# Reading a Mixed Surface: Swaps in a Two-Helix Binding Face

The target is a DB domain-containing protein of unknown function from Caenorhabditis. The binder is a 91-residue minibinder that meets it mainly through its second and third helices. Structures and effects on binding alike are computed: a structure prediction model scores each interface, and nothing here is measured.

Target sequence: MNRLAIALVLPLLAMAATPNEKLKQCCATLKDADKECVDRFCDFNAISQANILNFMSTCGERGPTVGQMWDCASLRHNHEQCCINKGVSGECLKYCTAHKGAPSDYLNYAFCTENFNEIRDCFHEHLDKNEPFKKL

Starting design: QQQEVSDEEIQQLVQELEQLIAETEKENPEIYRQLMRFYKFFVREMRKAERQNDEELKAALVKIAKKYLKQMRRKRRKSKSKSKSKSKSSA

Predicted starting complex, target first:
């Protein structure tokens, strides 16, 4: 029956939340984050070499916003090995050791923007396989 | 009304960075190293933004540089207080 086949496919598609959908689910729980920043930048496309400076400059002084959104994207997981495998090295690995949260001195590492596509991809790949971030 | 970044404002930021670099070169090697690294990044990204006519990137870079300068000036002052063996705790 075509309706039975459609029903089986629809539940599978509904259960296959994309990393971006999982990220947005986490961002929706951020009561202390700036709404404009969540609306504009809660998307993996915003975490990229092209867009990370706009994110930092817009949201960097808005209380806990950057740190909380970073936790949503990274799951506070240690991505060091993934980042190394993608060619991230040196002091830029501080963005990858996200189990400590976003680096508190991230402006000292602004030169790492060249690696943000790789860092984003590590976060994205991990979130694809895991549940959205839960606050501590 | 709109976030516009003038060439004069960019030139002022470059001059402030260069001045702070010069002042810290012998004073504090770690602050100097961090400032030089940020300076190279800022110049590179600003050239990219100019080449691409990307006003949003220019504005982002200016805002980040202003915040970085404020942070580094504060770090420099704390470093100088620490080396002087601050005479009064909050007694």
């Amino acid at each position: 029956m075509n309706r039975l086949a459609i029903a089986l496919v629809l539940p599978l598609l509904a259960m296959a939340a994309t990393p971006n959908e999982k990220l947005k689910q986490c961002c929706a729980t951020l009561k202390d984050a700036d709404k404009e920043c969540v609306d504009r930048f809660c998307d993996f496309n915003a975490i990229s070499q092209a867009n990370i400076l706009n994110f930092m400059s817009t949201c960097g002084e808005r209380g806990p916003t950057v740190g909380q959104m970073w936790d949503c994207a990274s799951l506070r997981h240690n991505h060091e090995q993934c980042c190394i495998n993608k060619g991230v090295s040196g002091e830029c690995l501080k963005y990858c050791t996200a189990h400590k949260g976003a680096p508190s001195d991230y402006l000292n590492y602004a030169f790492c923007t060249e690696n943000f596509n790789e860092i984003r991809d590590c976060f994205h790949e991990h979130l694809d396989k895991n549940e959205p971030f839960k606050k501590l | 009304q709109q976030q516009e970044v003038s060439d004069e404002e960019i030139q002022q930021l470059v001059q402030e960075l260069e001045q702070l670099i010069a002042e810290t070169e012998k004073e504090n090697p770690e602050i100097y190293r961090q400032l030089m690294r940020f300076y190279k990044f800022f110049v590179r990204e600003m050239r990219k933004a100019e080449r691409q006519n990307d006003e949003e990137l220019k504005a982002a870079l200016v805002k980040i540089a202003k915040k970085y300068l404020k942070q580094m000036r504060r770090k420099r002052r704390k470093s100088k207080s620490k080396s002087k063996s601050k005479s009064k705790s909050s007694a």

The chemical problem is a mixed surface. The target offers apolar side chains (L53, L107, A110, F111), polar ones (N54, S57, N108), acids (E61, E91, E114) and one notable base, R40. A binder must cover the apolar part while giving the charged groups suitable partners.

In the starting model, binder residues F41, L57, A60, L61 and I64 all lie against target L53. Binder R33 and R37 pair with target E91, R44 pairs with E114, and E56 pairs with R40. The starting design is the first running best, and each variant below is compared with the running best of its moment.

## R33K

Predict the direction in which R33K shifts affinity for the target.

Prediction: Neither direction; affinity likely unchanged. Binder R33, on helix 2, forms a salt bridge with target E91. K33 keeps the positive charge but makes no lasting contact. A likely reason for the tolerance is that binder R37 also pairs with E91. The starting design remains the running best.

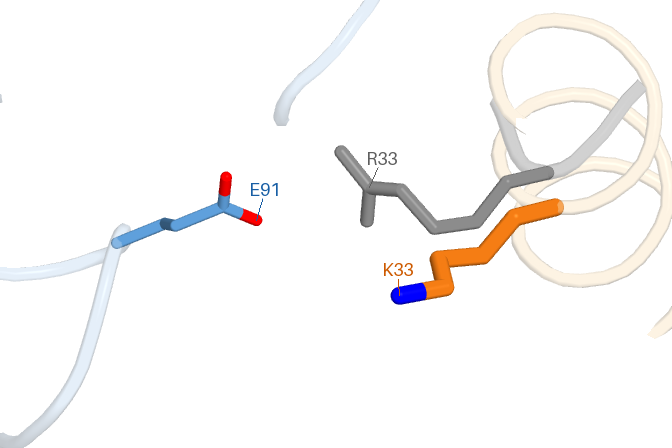
Close-up of R33K, with the old side chain in gray, the new one in orange and target residue E91 in blue. Throughout, dashed lines are the polar contacts of just the one model drawn; the description keeps to bonds found in a majority of the models.

## K63M

Would you kindly tell me whether the K63M variant is a gain or a loss for binding, in your view?

Prediction: Seemingly neither; a wash. Binder K63, on helix 3, lies against target S57 and hydrogen-bonds to its backbone. M63 cannot make that bond and only grazes S57. New contacts appear elsewhere, K67 with E61 and Q71 with N108, and may offset the loss. The running best is unchanged.

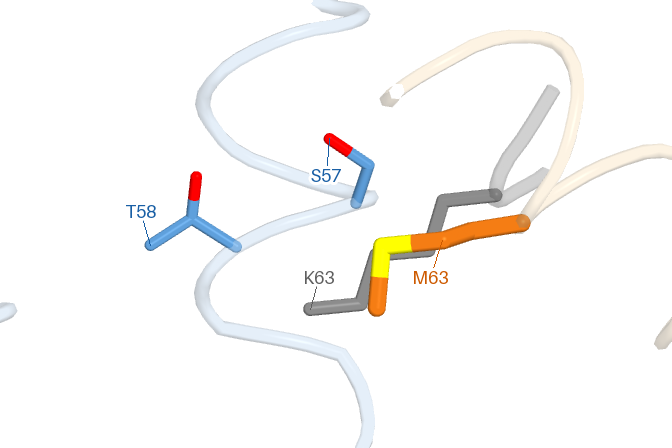
Close-up of K63M, with target residues S57 and T58.

## A60E

Does A60E compromise recognition of the target?

Prediction: Yes, recognition is compromised. Binder A60, on helix 3, is a small side chain resting against target L53 and N54. The model does not place E60 with confidence, so its contacts cannot be read. The plausible inference is that a long, charged side chain suits this apolar contact poorly. The swap is not carried forward.

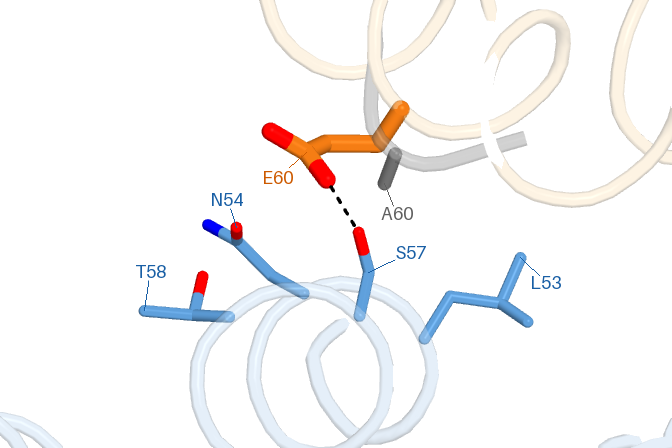
Close-up of A60E, with target residues L53, N54, S57 and T58.

## R44P

Is the R44P variant a stronger binder than the running best?

Prediction: No, equivalent. Binder R44, on helix 2, forms a salt bridge with target E114, and P44 has no lasting contact to replace it. The salt bridge therefore seems to add little to the prediction. Proline generally disfavors the middle of a helix, so an unchanged binding prediction is no assurance about folding. The starting design stays in place.

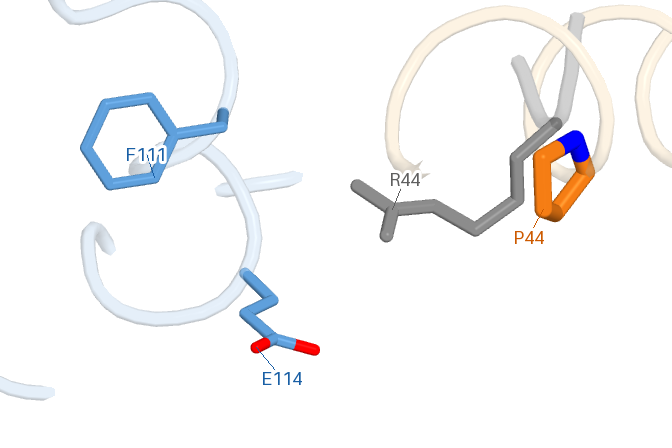
Close-up of R44P, with target residues F111 and E114.

## F38I

Should F38I be avoided?

Prediction: Yes, binding drops. Binder F38, on helix 2, lightly touches target L107 and A110. I38 is still apolar, but it lacks the aromatic ring and its position is not confidently modelled. The contacts alone don't explain the drop; losing the flat, wide ring is a reasonable suspect. F38 stays in the running best.

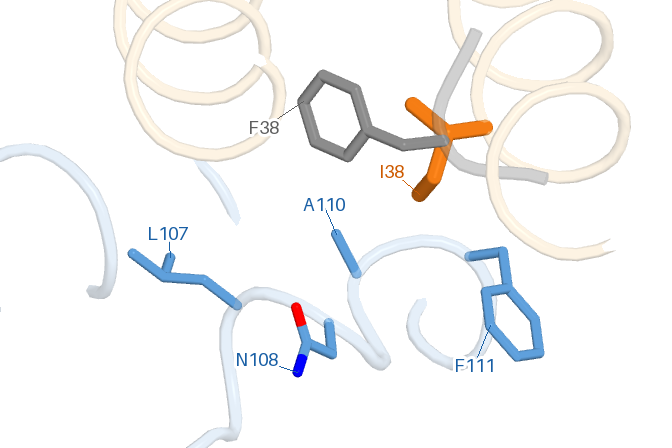
Close-up of F38I, with target residues L107, N108, A110 and F111.

## R33H

If R33H were adopted, would it be worth keeping for binding purposes?

Prediction: Not especially; binding barely changes. As with K33, the salt bridge from binder residue 33 to target E91 disappears and H33 finds no lasting contact. Histidine is often uncharged near neutral pH, so even a dependable positive charge seems unnecessary here. R33 is retained in the running best.

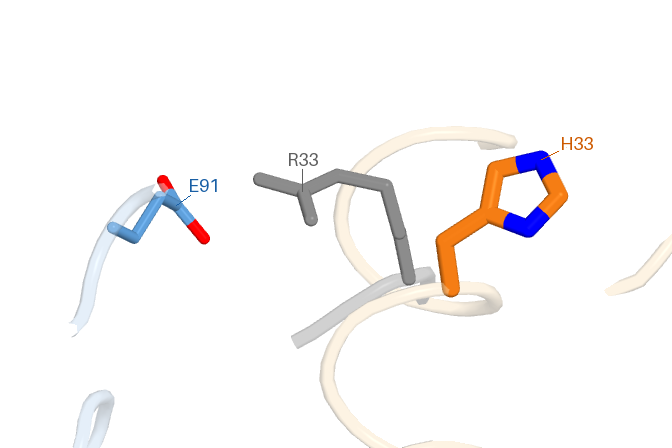
Close-up of R33H, with target residue E91.

## Y68W

Predict the direction in which Y68W shifts affinity for the target.

Prediction: Neither direction; affinity likely unchanged. Binder Y68, on helix 3, lies against target L107 and N108. W68 keeps the L107 contact and hydrogen-bonds to N108. Both side chains pair an aromatic surface with a polar group, which probably explains why one can stand in for the other. The running best keeps Y68.

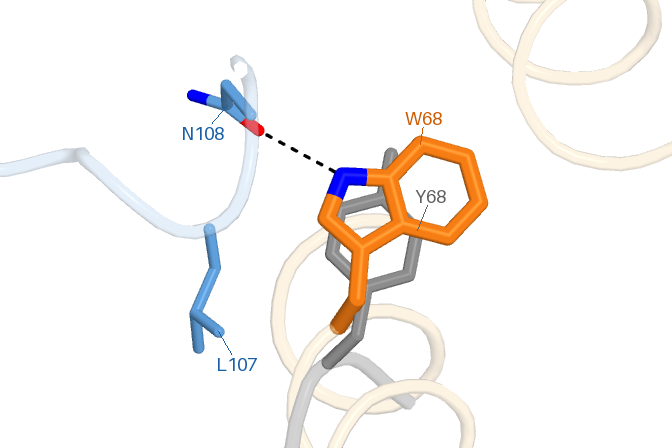
Close-up of Y68W, with target residues L107 and N108.

## F38Y

Would you kindly tell me whether the F38Y variant is a gain or a loss for binding, in your view?

Prediction: Seemingly neither; a wash. Y38 keeps a slight contact with target A110 but loses the one F38 has with L107. Unlike I38, it retains the aromatic ring, which fits the idea that the ring matters at this binder position. The added hydroxyl brings no evident benefit, and F38 stays.

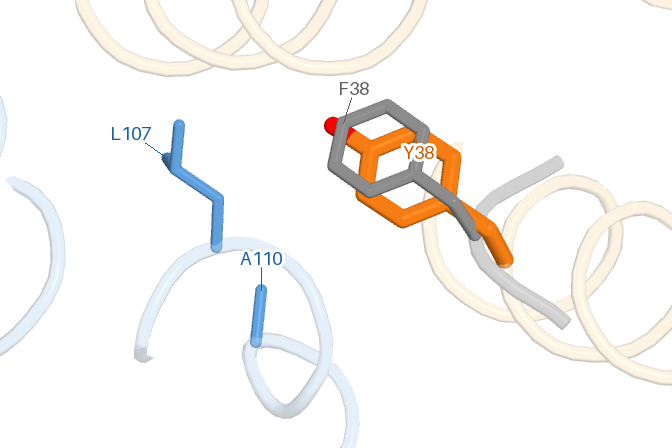
Close-up of F38Y, with target residues L107 and A110.

## K48R

Does K48R compromise recognition of the target?

Prediction: No, recognition is unaffected. Binder K48, on helix 2, only brushes target Q49, and R48 has no lasting contact at all. The swap also preserves the positive charge. With so little contact to lose, a neutral result is unsurprising. The starting design is still the running best.

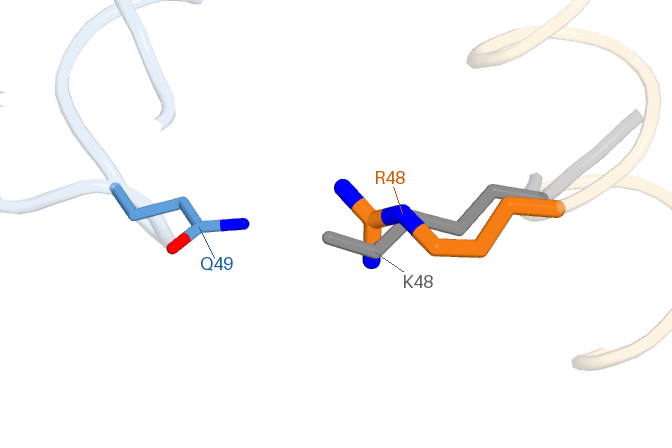
Close-up of K48R, with target residue Q49.

## E56D

Is the E56D variant a stronger binder than the running best?

Prediction: No, equivalent. Binder E56, on helix 3, forms a salt bridge with target R40 and lies against N54. Aspartate has the same charge on a shorter side chain; D56 loses the salt bridge and merely grazes N54. A new salt bridge from binder K67 to target E61 may compensate, though that is uncertain. E56 is kept.

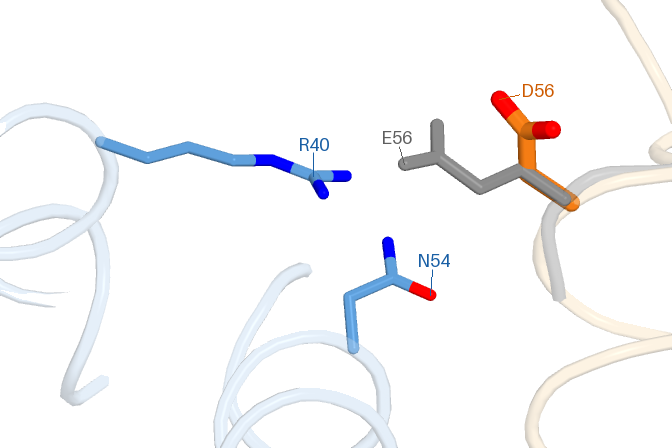
Close-up of E56D, with target residues R40 and N54.

## A60G

Should A60G be avoided?

Prediction: Yes, binding drops. This swap removes only the methyl group that binder A60 sets against target L53 and N54, and the model is not confident about where G60 lies. Together with A60E, the result suggests that alanine's size suits the spot: glycine offers too little and glutamate too much. A60 remains.

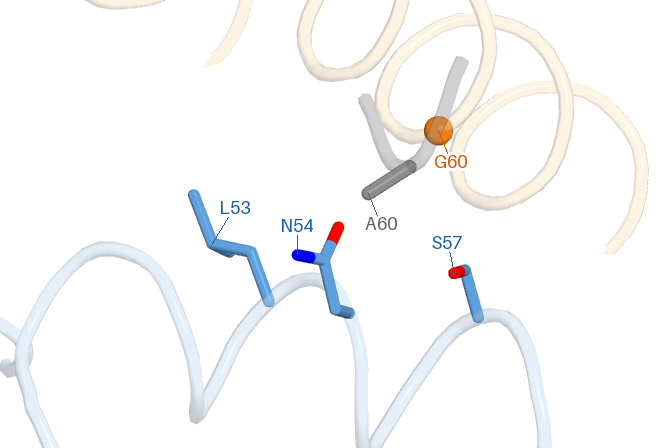
Close-up of A60G, with target residues L53, N54 and S57.

## K67R

If K67R were adopted, would it be worth keeping for binding purposes?

Prediction: Yes, binding improves with it. Binder K67, on helix 3, lies against target E61. R67 adds a salt bridge with E61, a hydrogen bond to the backbone of M56 and contact with G60. Arginine's broad, charged end can serve several partners at once, which probably accounts for the gain. The starting design plus K67R becomes the running best.

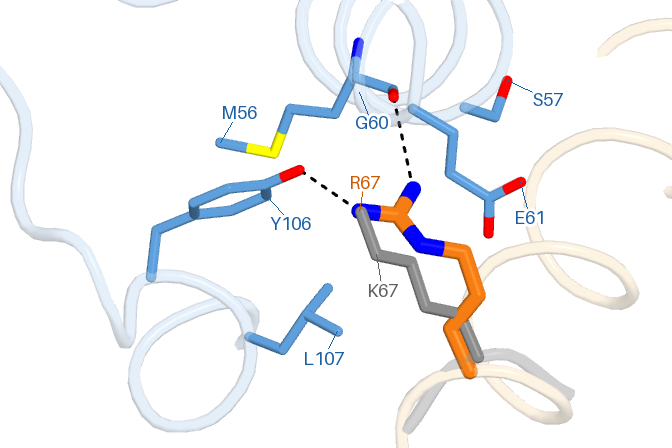
Close-up of K67R, with target residues M56, S57, G60, E61, Y106 and L107.

## L57A

Predict the direction in which L57A shifts affinity for the target.

Prediction: Downward; affinity likely drops. Binder L57, on helix 3, rests against target L53, and the much smaller A57 does not reach it reliably. Two helix 2 contacts vanish as well: R37 with the backbone of N108, and F41 with T113. Lost apolar contact is the likeliest cause. The K67R design remains the running best.

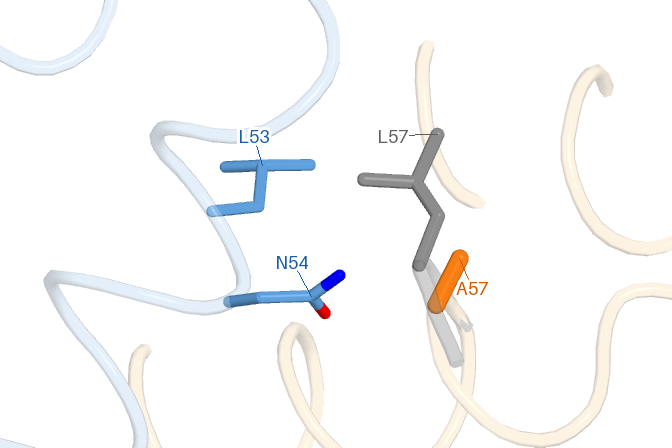
Close-up of L57A, with target residues L53 and N54.

## R33Y

Would you kindly tell me whether the R33Y variant is a gain or a loss for binding, in your view?

Prediction: Seemingly neither; a wash. Y33 swaps the salt bridge with target E91 for a faint touch. Lysine, histidine and now tyrosine all give the same verdict at this binder position, so the R33 salt bridge appears dispensable in these models. The running best does not change.

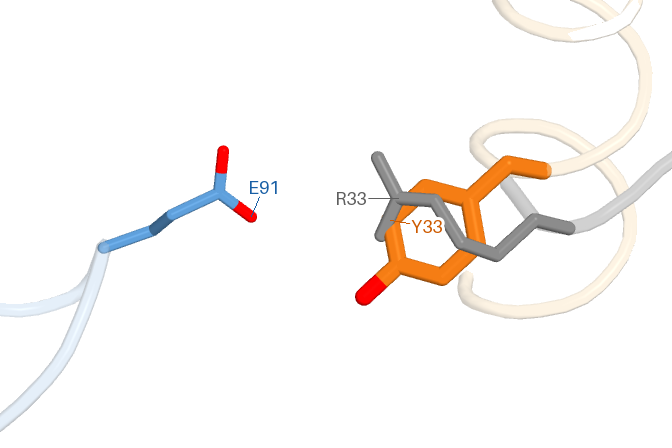
Close-up of R33Y, with target residue E91.

## I64L

Does I64L compromise recognition of the target?

Prediction: No, recognition improves. Binder I64, on helix 3, lies against target L53 and S57. L64 keeps both and adds M56 and L107, while F41 loses T113 and A60 loses L53. Leucine has the same number of carbons in a different shape, and the wider apolar contact is the probable source of the gain. The running best now carries K67R plus I64L.

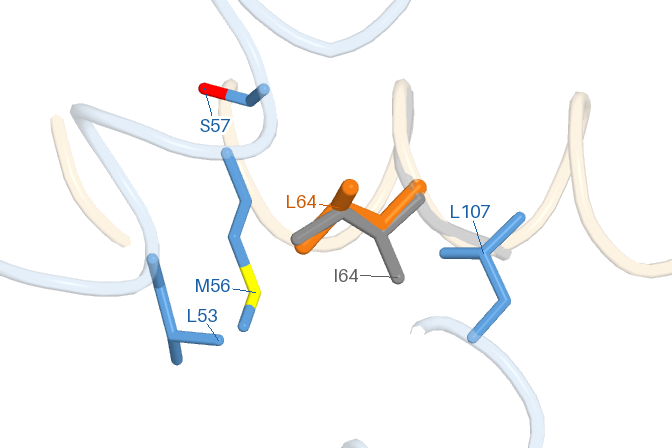
Close-up of I64L, with target residues L53, M56, S57 and L107.

## F38D

Is the F38D variant a stronger binder than the running best?

Prediction: No, far weaker. In the running best, binder F38 lies against target A110. D38 only skims N108 and F111, and binder Y68 loses its contacts with N108. New hydrogen bonds from Q34 and K63 do not rescue the prediction. A small, negative side chain probably makes a poor substitute for an aromatic ring beside apolar A110. F38 stays.

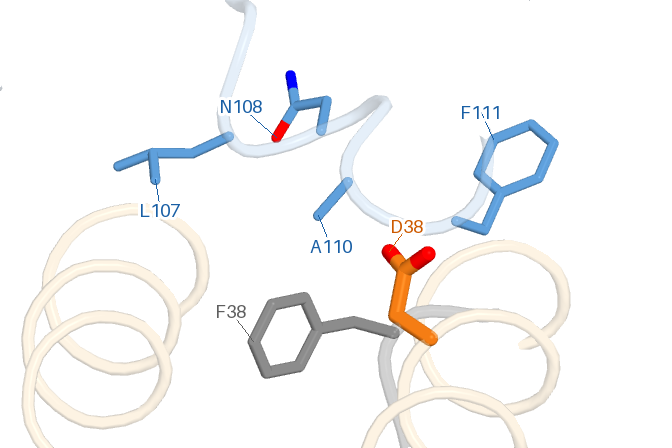
Close-up of F38D, with target residues L107, N108, A110 and F111.

## L61F

Should L61F be avoided?

Prediction: Yes, binding drops sharply. Binder L61, on helix 3, makes just a light contact with target L53, and F61 is not confidently placed. The contacts don't account for so large a loss. Phenylalanine's extra bulk may not fit here, but that is only an inference. The running best keeps L61.

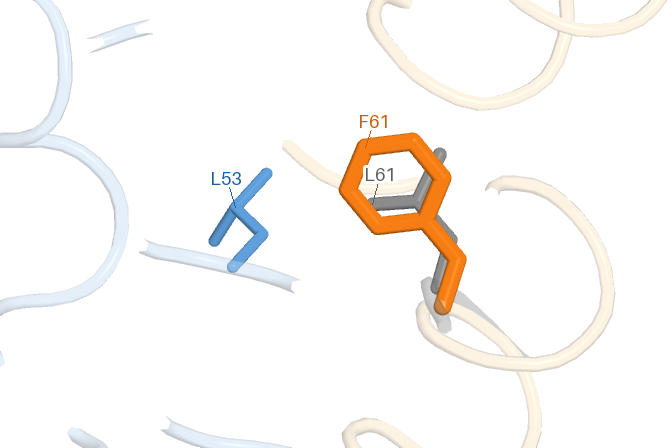
Close-up of L61F, with target residue L53.

## K63I

If K63I were adopted, would it be worth keeping for binding purposes?

Prediction: Yes, binding improves with it. K63 and I63 both rest against target S57, and binder F38 even loses its contact with A110, so the contacts don't explain the gain. Removing the charge is not a sufficient answer either, since K63M was neutral in the starting design. The running best becomes K67R plus I64L plus K63I.

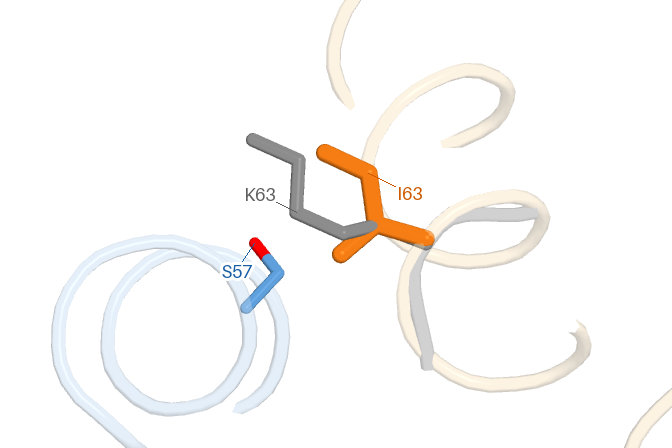
Close-up of K63I, with target residue S57.

## R67T

Predict the direction in which R67T shifts affinity for the target.

Prediction: Downward; affinity likely drops. Binder R67 hydrogen-bonds to the backbones of target M56 and S57 and to Y106, and lies against S57 and E61. T67 touches only E61 and L107. The contacts of R33 with E91 and Q71 with D105 also go. Threonine is short and uncharged, so it probably cannot replace arginine's reach. R67 is retained.

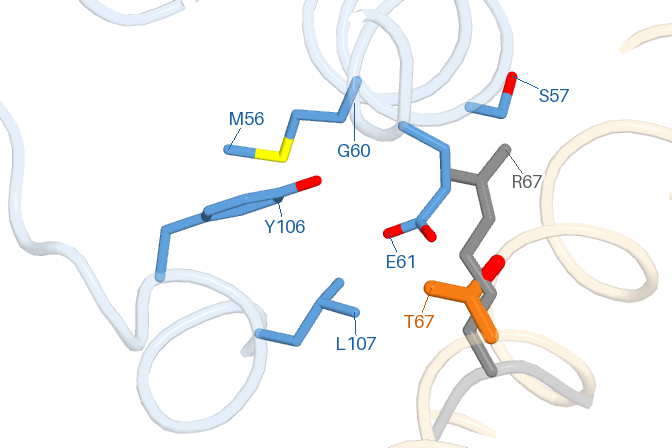
Close-up of R67T, with target residues M56, S57, G60, E61, Y106 and L107.

## The overall best

The overall best is the starting design with K67R, I64L and K63I, and it is predicted to bind far better than the start. The model is confident in this interface, but whether the protein really binds is unknown.

Final design: QQQEVSDEEIQQLVQELEQLIAETEKENPEIYRQLMRFYKFFVREMRKAERQNDEELKAALVILAKRYLKQMRRKRRKSKSKSKSKSKSSA

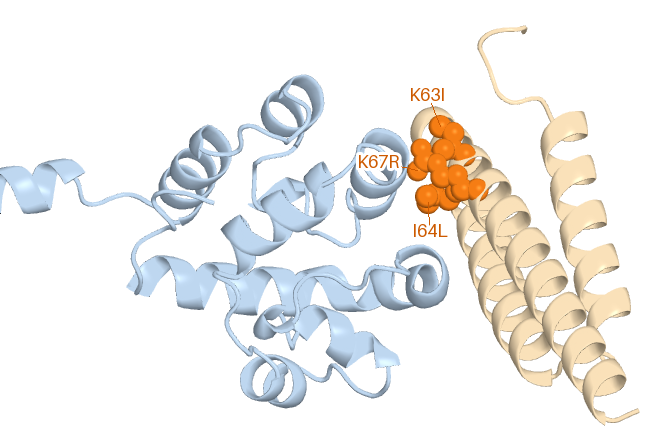
The whole final complex, with the target in pale blue, the binder in pale orange and the side chains that differ from the start as orange spheres.

## What this target wants from a binder

The predictions favor a well-fitted apolar face on helix 3. Leucine at binder position 57 covers target L53, and leucine at 64 extends that cover to M56, S57 and L107. Position 60 favors alanine over both glycine and glutamate. Position 61 favors leucine over phenylalanine. Bulk should therefore be matched to each spot, not simply added.

On helix 2, position 38 favors an aromatic side chain near target L107 and A110. Phenylalanine and tyrosine score alike, isoleucine is worse, and aspartate is far worse. Position 68 similarly accepts tyrosine or tryptophan.

At position 67, arginine is favored over lysine and threonine, consistent with its reach toward target E61, Y106 and nearby backbone. Position 63 favors isoleucine in the improved design, for reasons the contacts leave open.

Not every salt bridge earns its place. Those from R33 to E91, R44 to E114 and E56 to R40 can each be lost singly without a predicted penalty, though losing them together is untested. R37, F41 and Q34 also hold central contacts but were never swapped, so their importance remains an inference. One loose end is binder E45, which sits near target E114 with the same negative charge and is also untested.

What the predictions advise against is charge at positions 38 and 60, lost apolar reach at 57, and extra bulk at 61.